# A nanobody against a halobacterial DUF6908 domain

How do you grip a surface that carries both kinds of charge? Our target, a DUF6908 domain-containing protein from Halobacteria, presents a face built mostly of strands. Acidic D34, E38 and E62 share it with basic R44 and R76 and with hydrophobic I40, V52 and L57. A binder has to cover the greasy spots while finding partners for the charges it buries.

Here is the target: MEAIKEILASLGIESIEEMTVNESYTIEVYGYEDLTIEKIGPSRVSVAHHYVQRGDLMSDPEIVFHIDNGEWRPVRYTQHPGIHQHNPAGVDVEDFVTQWCENIREQGFVDAAKEMSEGC

And here is the starting nanobody: QVQLVESGGGLVQAGGSLRLSCAASGSIGRIKSMGWYRQAPGKERELVAAILSSGRALYADSVKGRFTISRDNAKNTVYLQMNSLKPEDTAVYYCNFESYEFYGDYVGDDTYWGKGTPVTVSS

Modelled complex:
């Protein structure tokens, strides 16, 4: 999850231990659904795109990570409609996570996060 | 046990306004979202508005610009301000809370629904 770590570092966060539970950051890039990073519990971070379609709140995707010594293990994967995987030991979505991190970078979310920190 | 208590529904003329409230009684885990759904007779239940833990509000296209969702986190309460009401807004409105629940290493969801509050918009 190097792109997400770069985003957090741009916002002054070098580790998730620096975040309080419920602390969240929403990154906006024109043309793409907003990206939200939220600490949802001890050692648990959610990374997601959310939107509304045809009468439902949708995630495409949401991934919950368990973070241990800086290592981000995906433990819950949701992609509406109809995809939900959950395994505390890890879900097998490494190829998707790799591609998603590349997309996040190419779509400009890392650069947008840098601009947010400079505006403060 | 958690119960959601809705209020504010009723009968109103077209063009009027109503404000719905929904409060949680009891202890809820980490709230993921609060929202409102509605169901008209013979139709499927549909999302009206949701407010995420980040504070981001999302709306169905049919209510954008007319309805406003808001929350009071200290009271675990969500509100729906409904303006410029139309007869097609007639439905039973349901409050919905979703939360993360942690069971050791397992990350689950809990979902809570209110009993519903009827809204009737007369022409």
């Amino acid at each position: 999850m190097e792109a997400i770590k770069e985003i957090l570092a741009s916002l002054g966060i070098e580790s998730i231990e620096e975040m309080t539970v419920n602390e969240s950051y929403t990154i906006e890039v024109y043309g793409y659904e907003d990206l939200t990073i939220e600490k949802i519990g001890p050692s648990r971070v959610s990374v997601a795109h959310h939107y509304v379609q045809r009468g439902d709140l949708m995630s495409d995707p949401e991934i919950v990570f368990h973070i241990d010594n800086g290592e981000w293990r995906p433990v819950r994967y949701t992609q509406h409609p109809g995809i939900h995987q959950h395994n505390p030991a890890g879900v097998d979505v490494e190829d998707f996570v790799t591609q998603w991190c590349e997309n996040i970078r190419e779509q400009g979310f890392v650069d947008a996060a840098k601009e947010m920190s400079e505006g403060c | 046990q958690v119960q959601l208590v809705e209020s504010g529904g009723g009968l109103v003329q077209a063009g009027g306004s109503l404000r719905l409230s929904c409060a949680a009684s009891g202890s809820i885990g980490r709230i993921k979202s609060m929202g409102w759904y509605r169901q008209a007779p013979g139709k499927e239940r549909e999302l009206v508005a949701a407010i995420l833990s980040s504070g981001r509000a999302l709306y169905a296209d049919s209510v954008k610009g007319r309805f406003t969702i808001s929350r009071d986190n200290a009271k675990n309460t969500v509100y729906l301000q409904m303006n410029s009401l139309k007869p097609e807004d007639t439905a039973v409105y349901y409050c919905n809370f979703e939360s993360y629940e942690f069971y050791g290493d397992y990350v689950g969801d809990d979902t809570y629904w209110g009993k519903g509050t009827p809204v009737t918009v007369s022409s």

Every structure and outcome we discuss comes from prediction, not experiment. Numbering runs sequentially along each chain, without an antibody scheme. Mutations are always in the binder, and each mutant is compared with the parent, the best design so far. They come in pairs, so we can seldom separate their effects.

## The CDR2 and CDR3 contacts

Our model suggests that S54G/L58I hinders recognition of the target. In the parent's CDR2, S54 grazes target S24, T26 and T36, while L58 rests against target V52. The mutant has no reliable placement, so we cannot see whether added flexibility or a differently branched side chain is responsible.

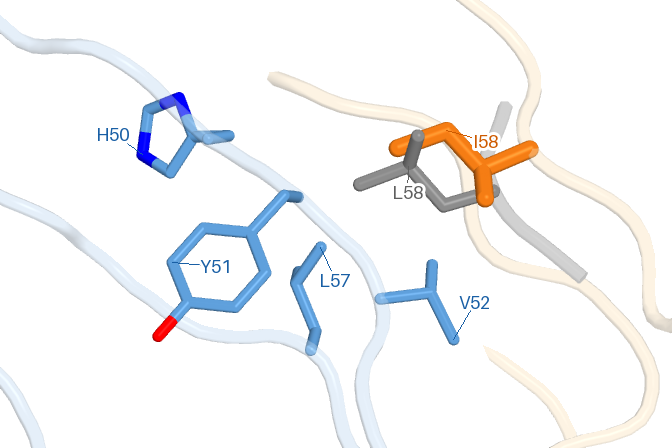
L58I near target H50, V52 and L57, with the old side chain gray, the new one orange and target residues blue. Only one of the repeated predictions is pictured each time, with dashes for its possible hydrogen bonds; the text follows the consensus of the predictions, so the two can differ.

Next is Y100D/G104L, predicted to weaken affinity. In CDR3, Y100 lies against target I40 and R76 and hydrogen-bonds to E62, while G104 brushes target R44. The mutant's position is uncertain, but aspartate would plausibly cover I40 poorly and repel E62.

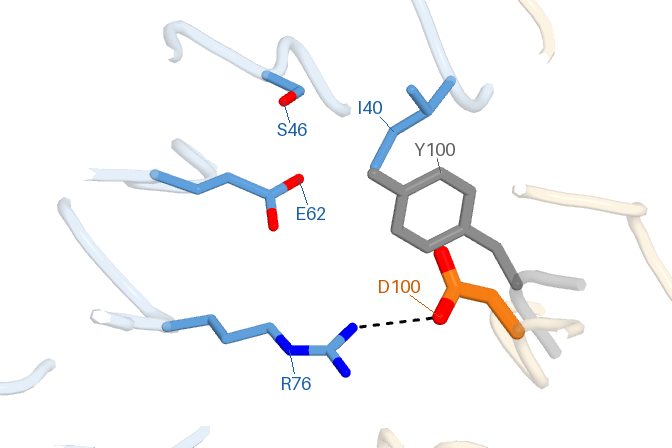
Y100D with target I40, S46, E62 and R76.

Applied to the parent, Y100W/V107D disfavors binding in the model. Tryptophan keeps an aromatic ring but lacks the hydroxyl suited to target E62. Also in CDR3, V107 leans on target R44, and its backbone hydrogen-bonds to R76 and H86. No dependable complex emerges to show which change matters.

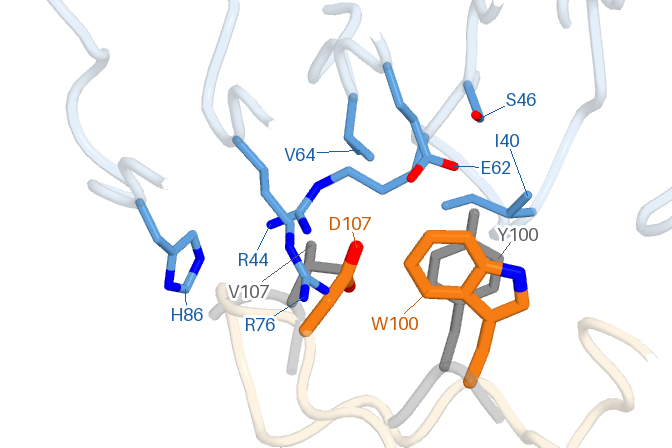
Y100W/V107D with target I40, R44, E62, R76 and H86.

If the binder acquires R56Q/G108E, we expect a more stable complex, and this mutant becomes the parent. In CDR2, R56 forms salt bridges with target E33 and D34 and a hydrogen bond to the H50 backbone; glutamine only skims D34, T36 and H50. In CDR3, E108, like the glycine before it, makes only glancing contact near target R76. The contacts do not explain the gain.

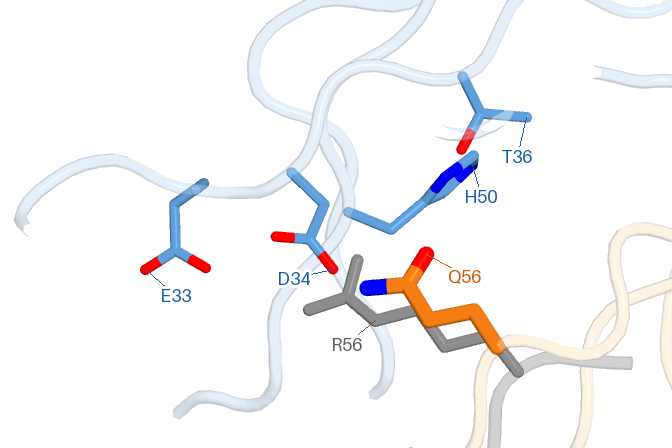
R56Q with target E33, D34, T36 and H50.

## CDR1 and the flanks of the site

Our model suggests that R30Y/L58N severely hinders recognition. In CDR1, R30 touches target V21 and hydrogen-bonds to the I40 backbone, while L58 now nestles against target H50, Y51 and V52. The mutant cannot be placed with confidence, though a small polar amide seems a poor cover for that patch.

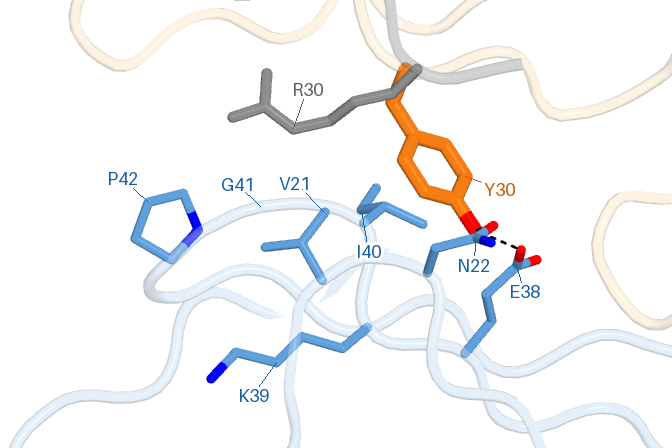
R30Y with target V21, N22, E38 and I40.

Now consider A50R/Y59W, which lowers predicted affinity. Of these CDR2 residues, A50 has no consistent target contact and Y59 just reaches target V52. Both replacements are bulkier, so crowding is possible, but we have no trustworthy structure to check.

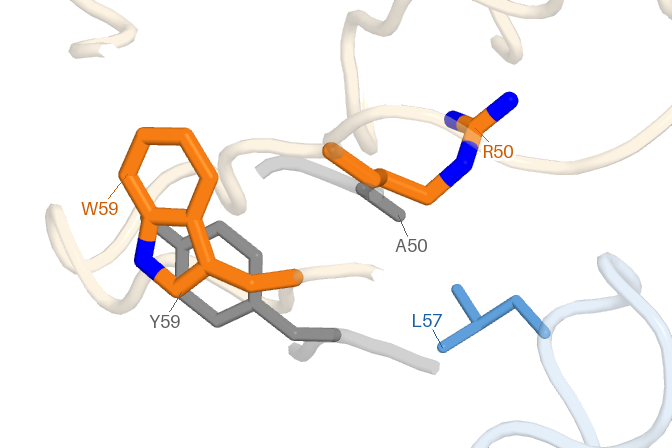
A50R/Y59W with target L57.

R30S/D105E comes out roughly binding-neutral in the model, and we keep the parent. Serine trades the arginine's contacts for a hydrogen bond to target N22. In CDR3, E105 does what D105 does, contacting target P88 and bonding to R44 through its backbone, an interaction that need not depend on side-chain length.

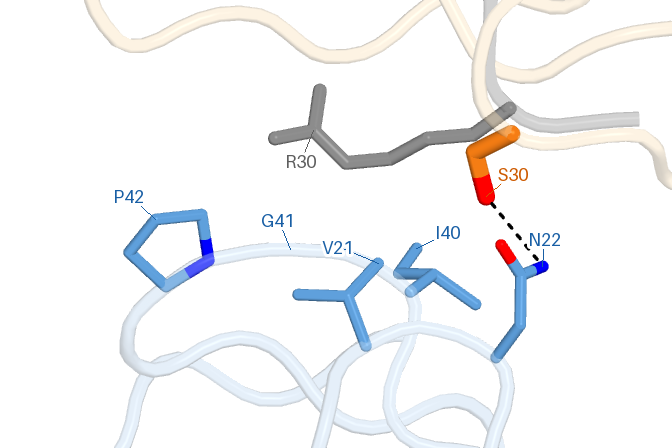
R30S with target V21, N22 and I40.

## Around the target's arginines

With Y59I/D109W, the complex is expected to be less stable. Position 59 still only grazes target V52. In CDR3, D109 forms a salt bridge with target R76, despite lying near the like-charged E62; tryptophan instead lies against I40 and R76. Contacts shift elsewhere too: binder K32 gains a salt bridge to target E38, while R30 loses its hold on target V21 and I40. The new contacts apparently do not repay the losses.

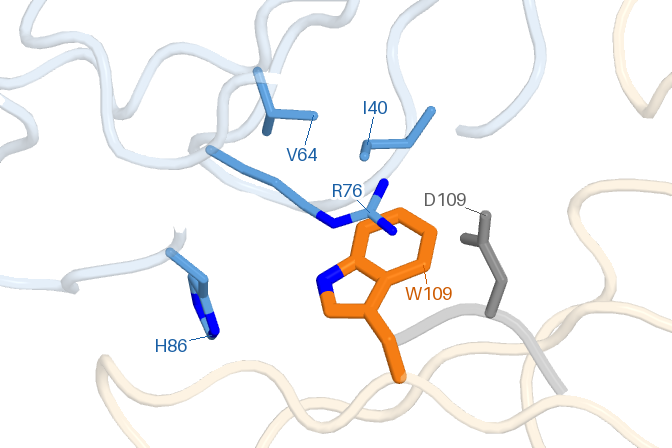
D109W with target I40, V64, R76 and H86.

Our model suggests that Y100F/D109T impairs recognition. Phenylalanine removes the hydroxyl that bonds to target E62, and threonine removes the charge that pairs with R76. Either loss could matter, and the mutant's binding geometry is unresolved.

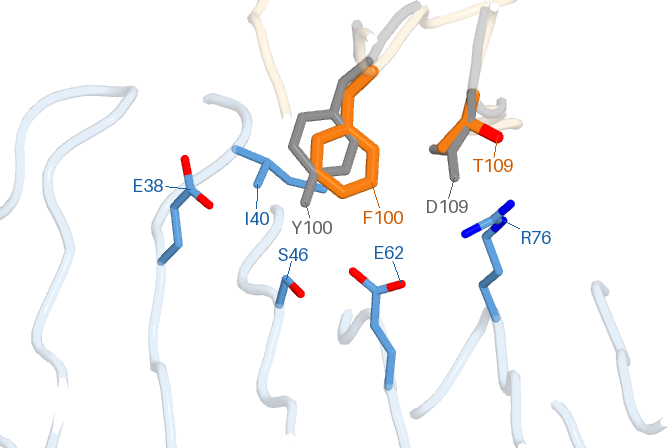
Y100F/D109T with target I40, S46, E62 and R76.

Take F102W/D109E, for which computed affinity falls. In CDR3, F102 sits against target I40, G41 and R44. Both mutations preserve chemical character while adding size, so fit may be the problem, although the model offers no convincing arrangement to inspect.

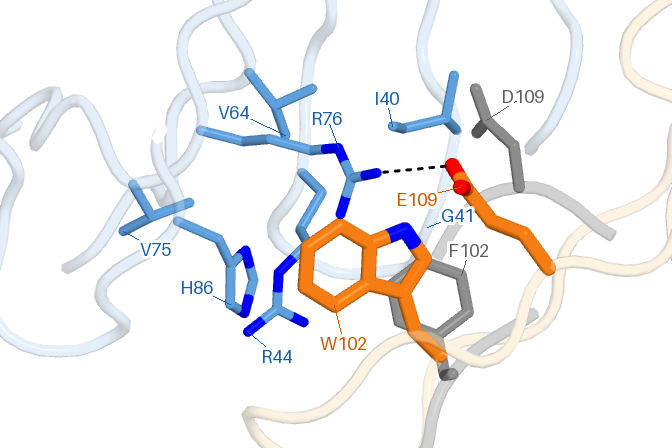
F102W/D109E with target I40, G41, R44 and R76.

Applied to the parent, K32P/Y106S is predicted to strongly disfavor binding. In CDR1, K32 forms a salt bridge with target E62, though it also lies near R76. In CDR3, Y106 lies against target H86 and P88. The mutant has no reliable placement; it sacrifices a charge and a ring, and proline may also distort CDR1.

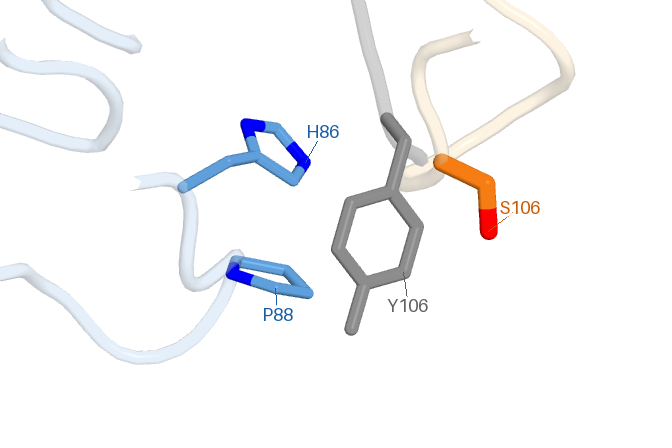
Y106S with target H86 and P88.

Assuming the binder acquires S53G/Y100D, the modelled complex is less stable. Glycine gives up the hydrogen bond from CDR2 to target E38. Aspartate loses the tyrosine's contacts with target I40 and E62 and hardly reaches R76. Some new backbone bonds appear, but binder D105 loses its bond to target R44 and Y106 leaves target H86, suggesting that the disturbance spreads along CDR3.

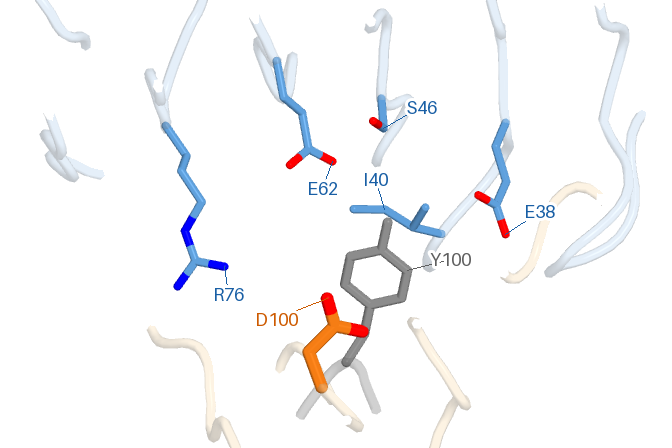
Y100D with target E38, I40, E62 and R76.

## Across the strand face

Our model suggests that I31M/L58Y enhances recognition, and we carry both mutations forward. In CDR1, I31 only brushes target E38, whereas M31 makes a backbone hydrogen bond to N22. Y58 keeps contact with target V52, adds L57 and D34, and hydrogen-bonds to D34. Tyrosine seems well matched to a hydrophobic patch with an acidic rim. Binder S53 also gains a bond to target N22, and S54 settles against target S24 and Y25, so the benefit may be shared.

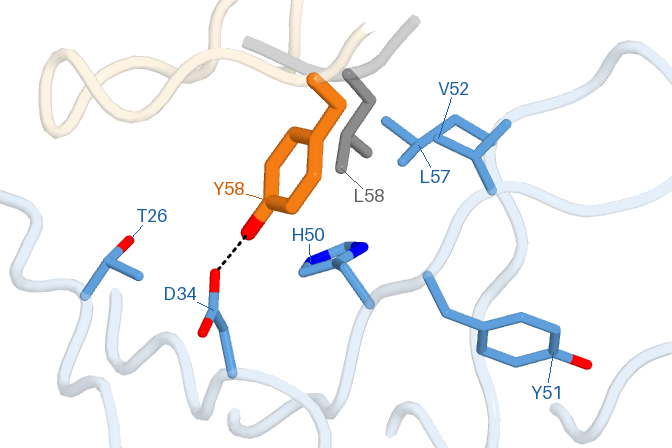
L58Y with target D34, H50, V52 and L57.

Then comes Y59R/F102Y, which sharply weakens predicted affinity. R59 remains marginal at target V52. Y102 keeps contact with target I40 and hydrogen-bonds to the I40 and G41 backbone, but no longer rests on R44. Meanwhile, binder S53 loses its bond to target N22, and Y100 its bond to target E62. The new hydrogen bonds may come at the expense of established ones.

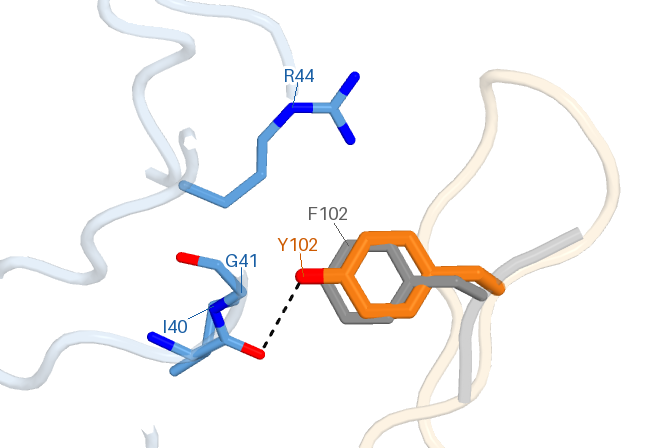
F102Y with target I40, G41 and R44.

R30S/F102E strongly favors binding in the model, giving us a new parent. R30 by now only grazes target N22, whereas S30 hydrogen-bonds to E38 and touches I40. E102 exchanges the ring's packing for a salt bridge with target R44. Binder Y100 also gains a bond to target S46, and V107 settles against target R44. The earlier neutral pair containing R30S makes it tempting to credit E102, but that parent differed and serine made a different contact.

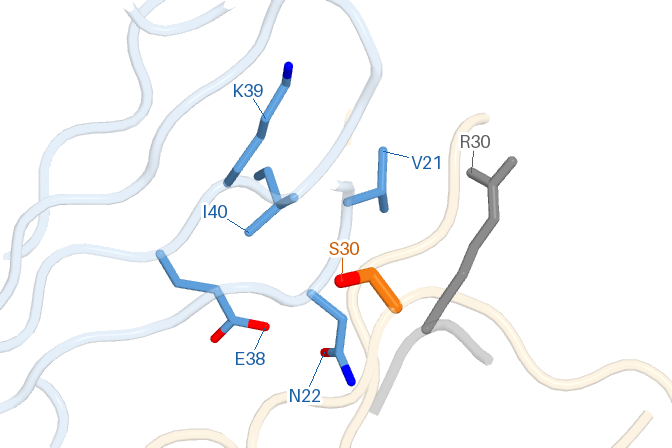
R30S with target N22, E38 and I40.

With K32T/E102Y, we expect a far less stable complex. The pair removes the charges that form salt bridges with target E62 and R44, respectively. That is a plausible cause, though the mutant's position is too uncertain to confirm it.

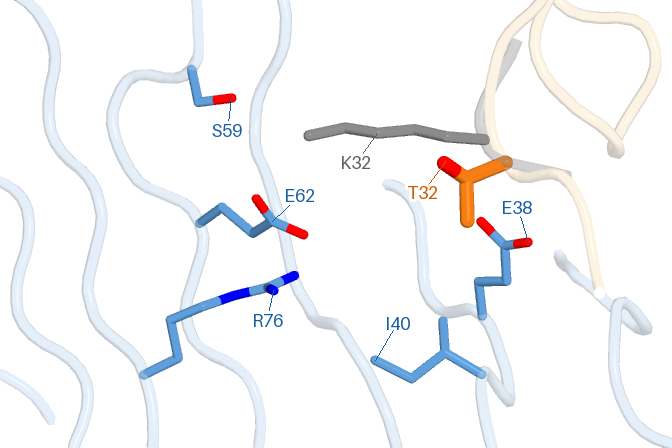
K32T with target E38, E62 and R76.

Our model suggests that Y58M/D109Q greatly hinders recognition. Methionine cannot reproduce the tyrosine's hydrogen bond to target D34, and neutral glutamine cannot form a salt bridge with R76. Without a credible complex, these explanations remain inferences.

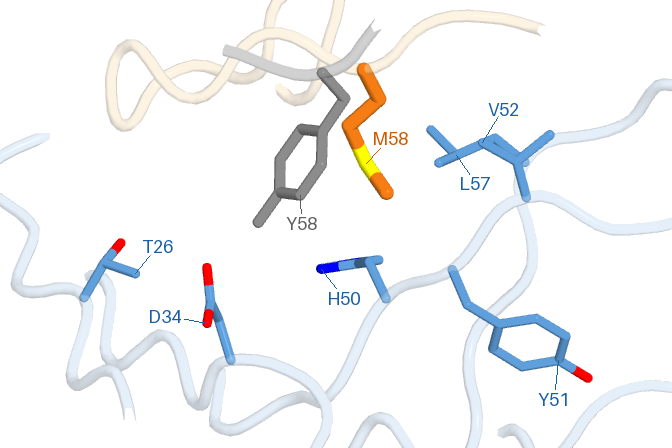
Y58M with target D34, H50, V52 and L57.

## What this surface asks for

The best design carries R30S/I31M/R56Q/L58Y/F102E/G108E. Its interface is confidently modelled, and it is predicted to bind far better than the starting nanobody.

Here is its sequence: QVQLVESGGGLVQAGGSLRLSCAASGSIGSMKSMGWYRQAPGKERELVAAILSSGQAYYADSVKGRFTISRDNAKNTVYLQMNSLKPEDTAVYYCNFESYEEYGDYVEDDTYWGKGTPVTVSS

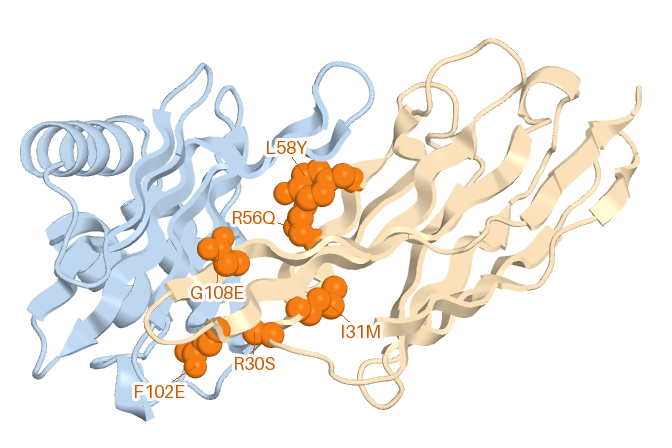
The final complex, with the target pale blue, the binder pale orange and side chains that differ from the start as orange spheres.

The predictions favor specific charge pairs: binder K32 with target E62, and binder E102 and D109 with target R44 and R76, respectively. They favor tyrosine where packing and hydrogen bonding are both on offer, with binder Y58 spanning target V52, L57 and D34, and binder Y100 spanning target I40, S46 and E62. Small hydroxyl side chains at binder positions 30, 53 and 54 suit the polar stretch around target N22, T26 and E38.

Other anchors persist from the start. Binder Y106 covers target H86 and P88, and the backbone of binder D105 and V107 bonds to target R44, R76 and H86. Framework L47, never varied, lies against target V52 and G55 through L57.

The predictions discourage replacing binder K32, Y100 or D109, changing Y59, or putting a larger ring at 102, although each verdict rests on paired mutations. They also warn against simply collecting contacts: the design improves while losing the salt bridges of binder R56. What they favor is a side chain that suits its own patch and leaves the neighboring interactions intact.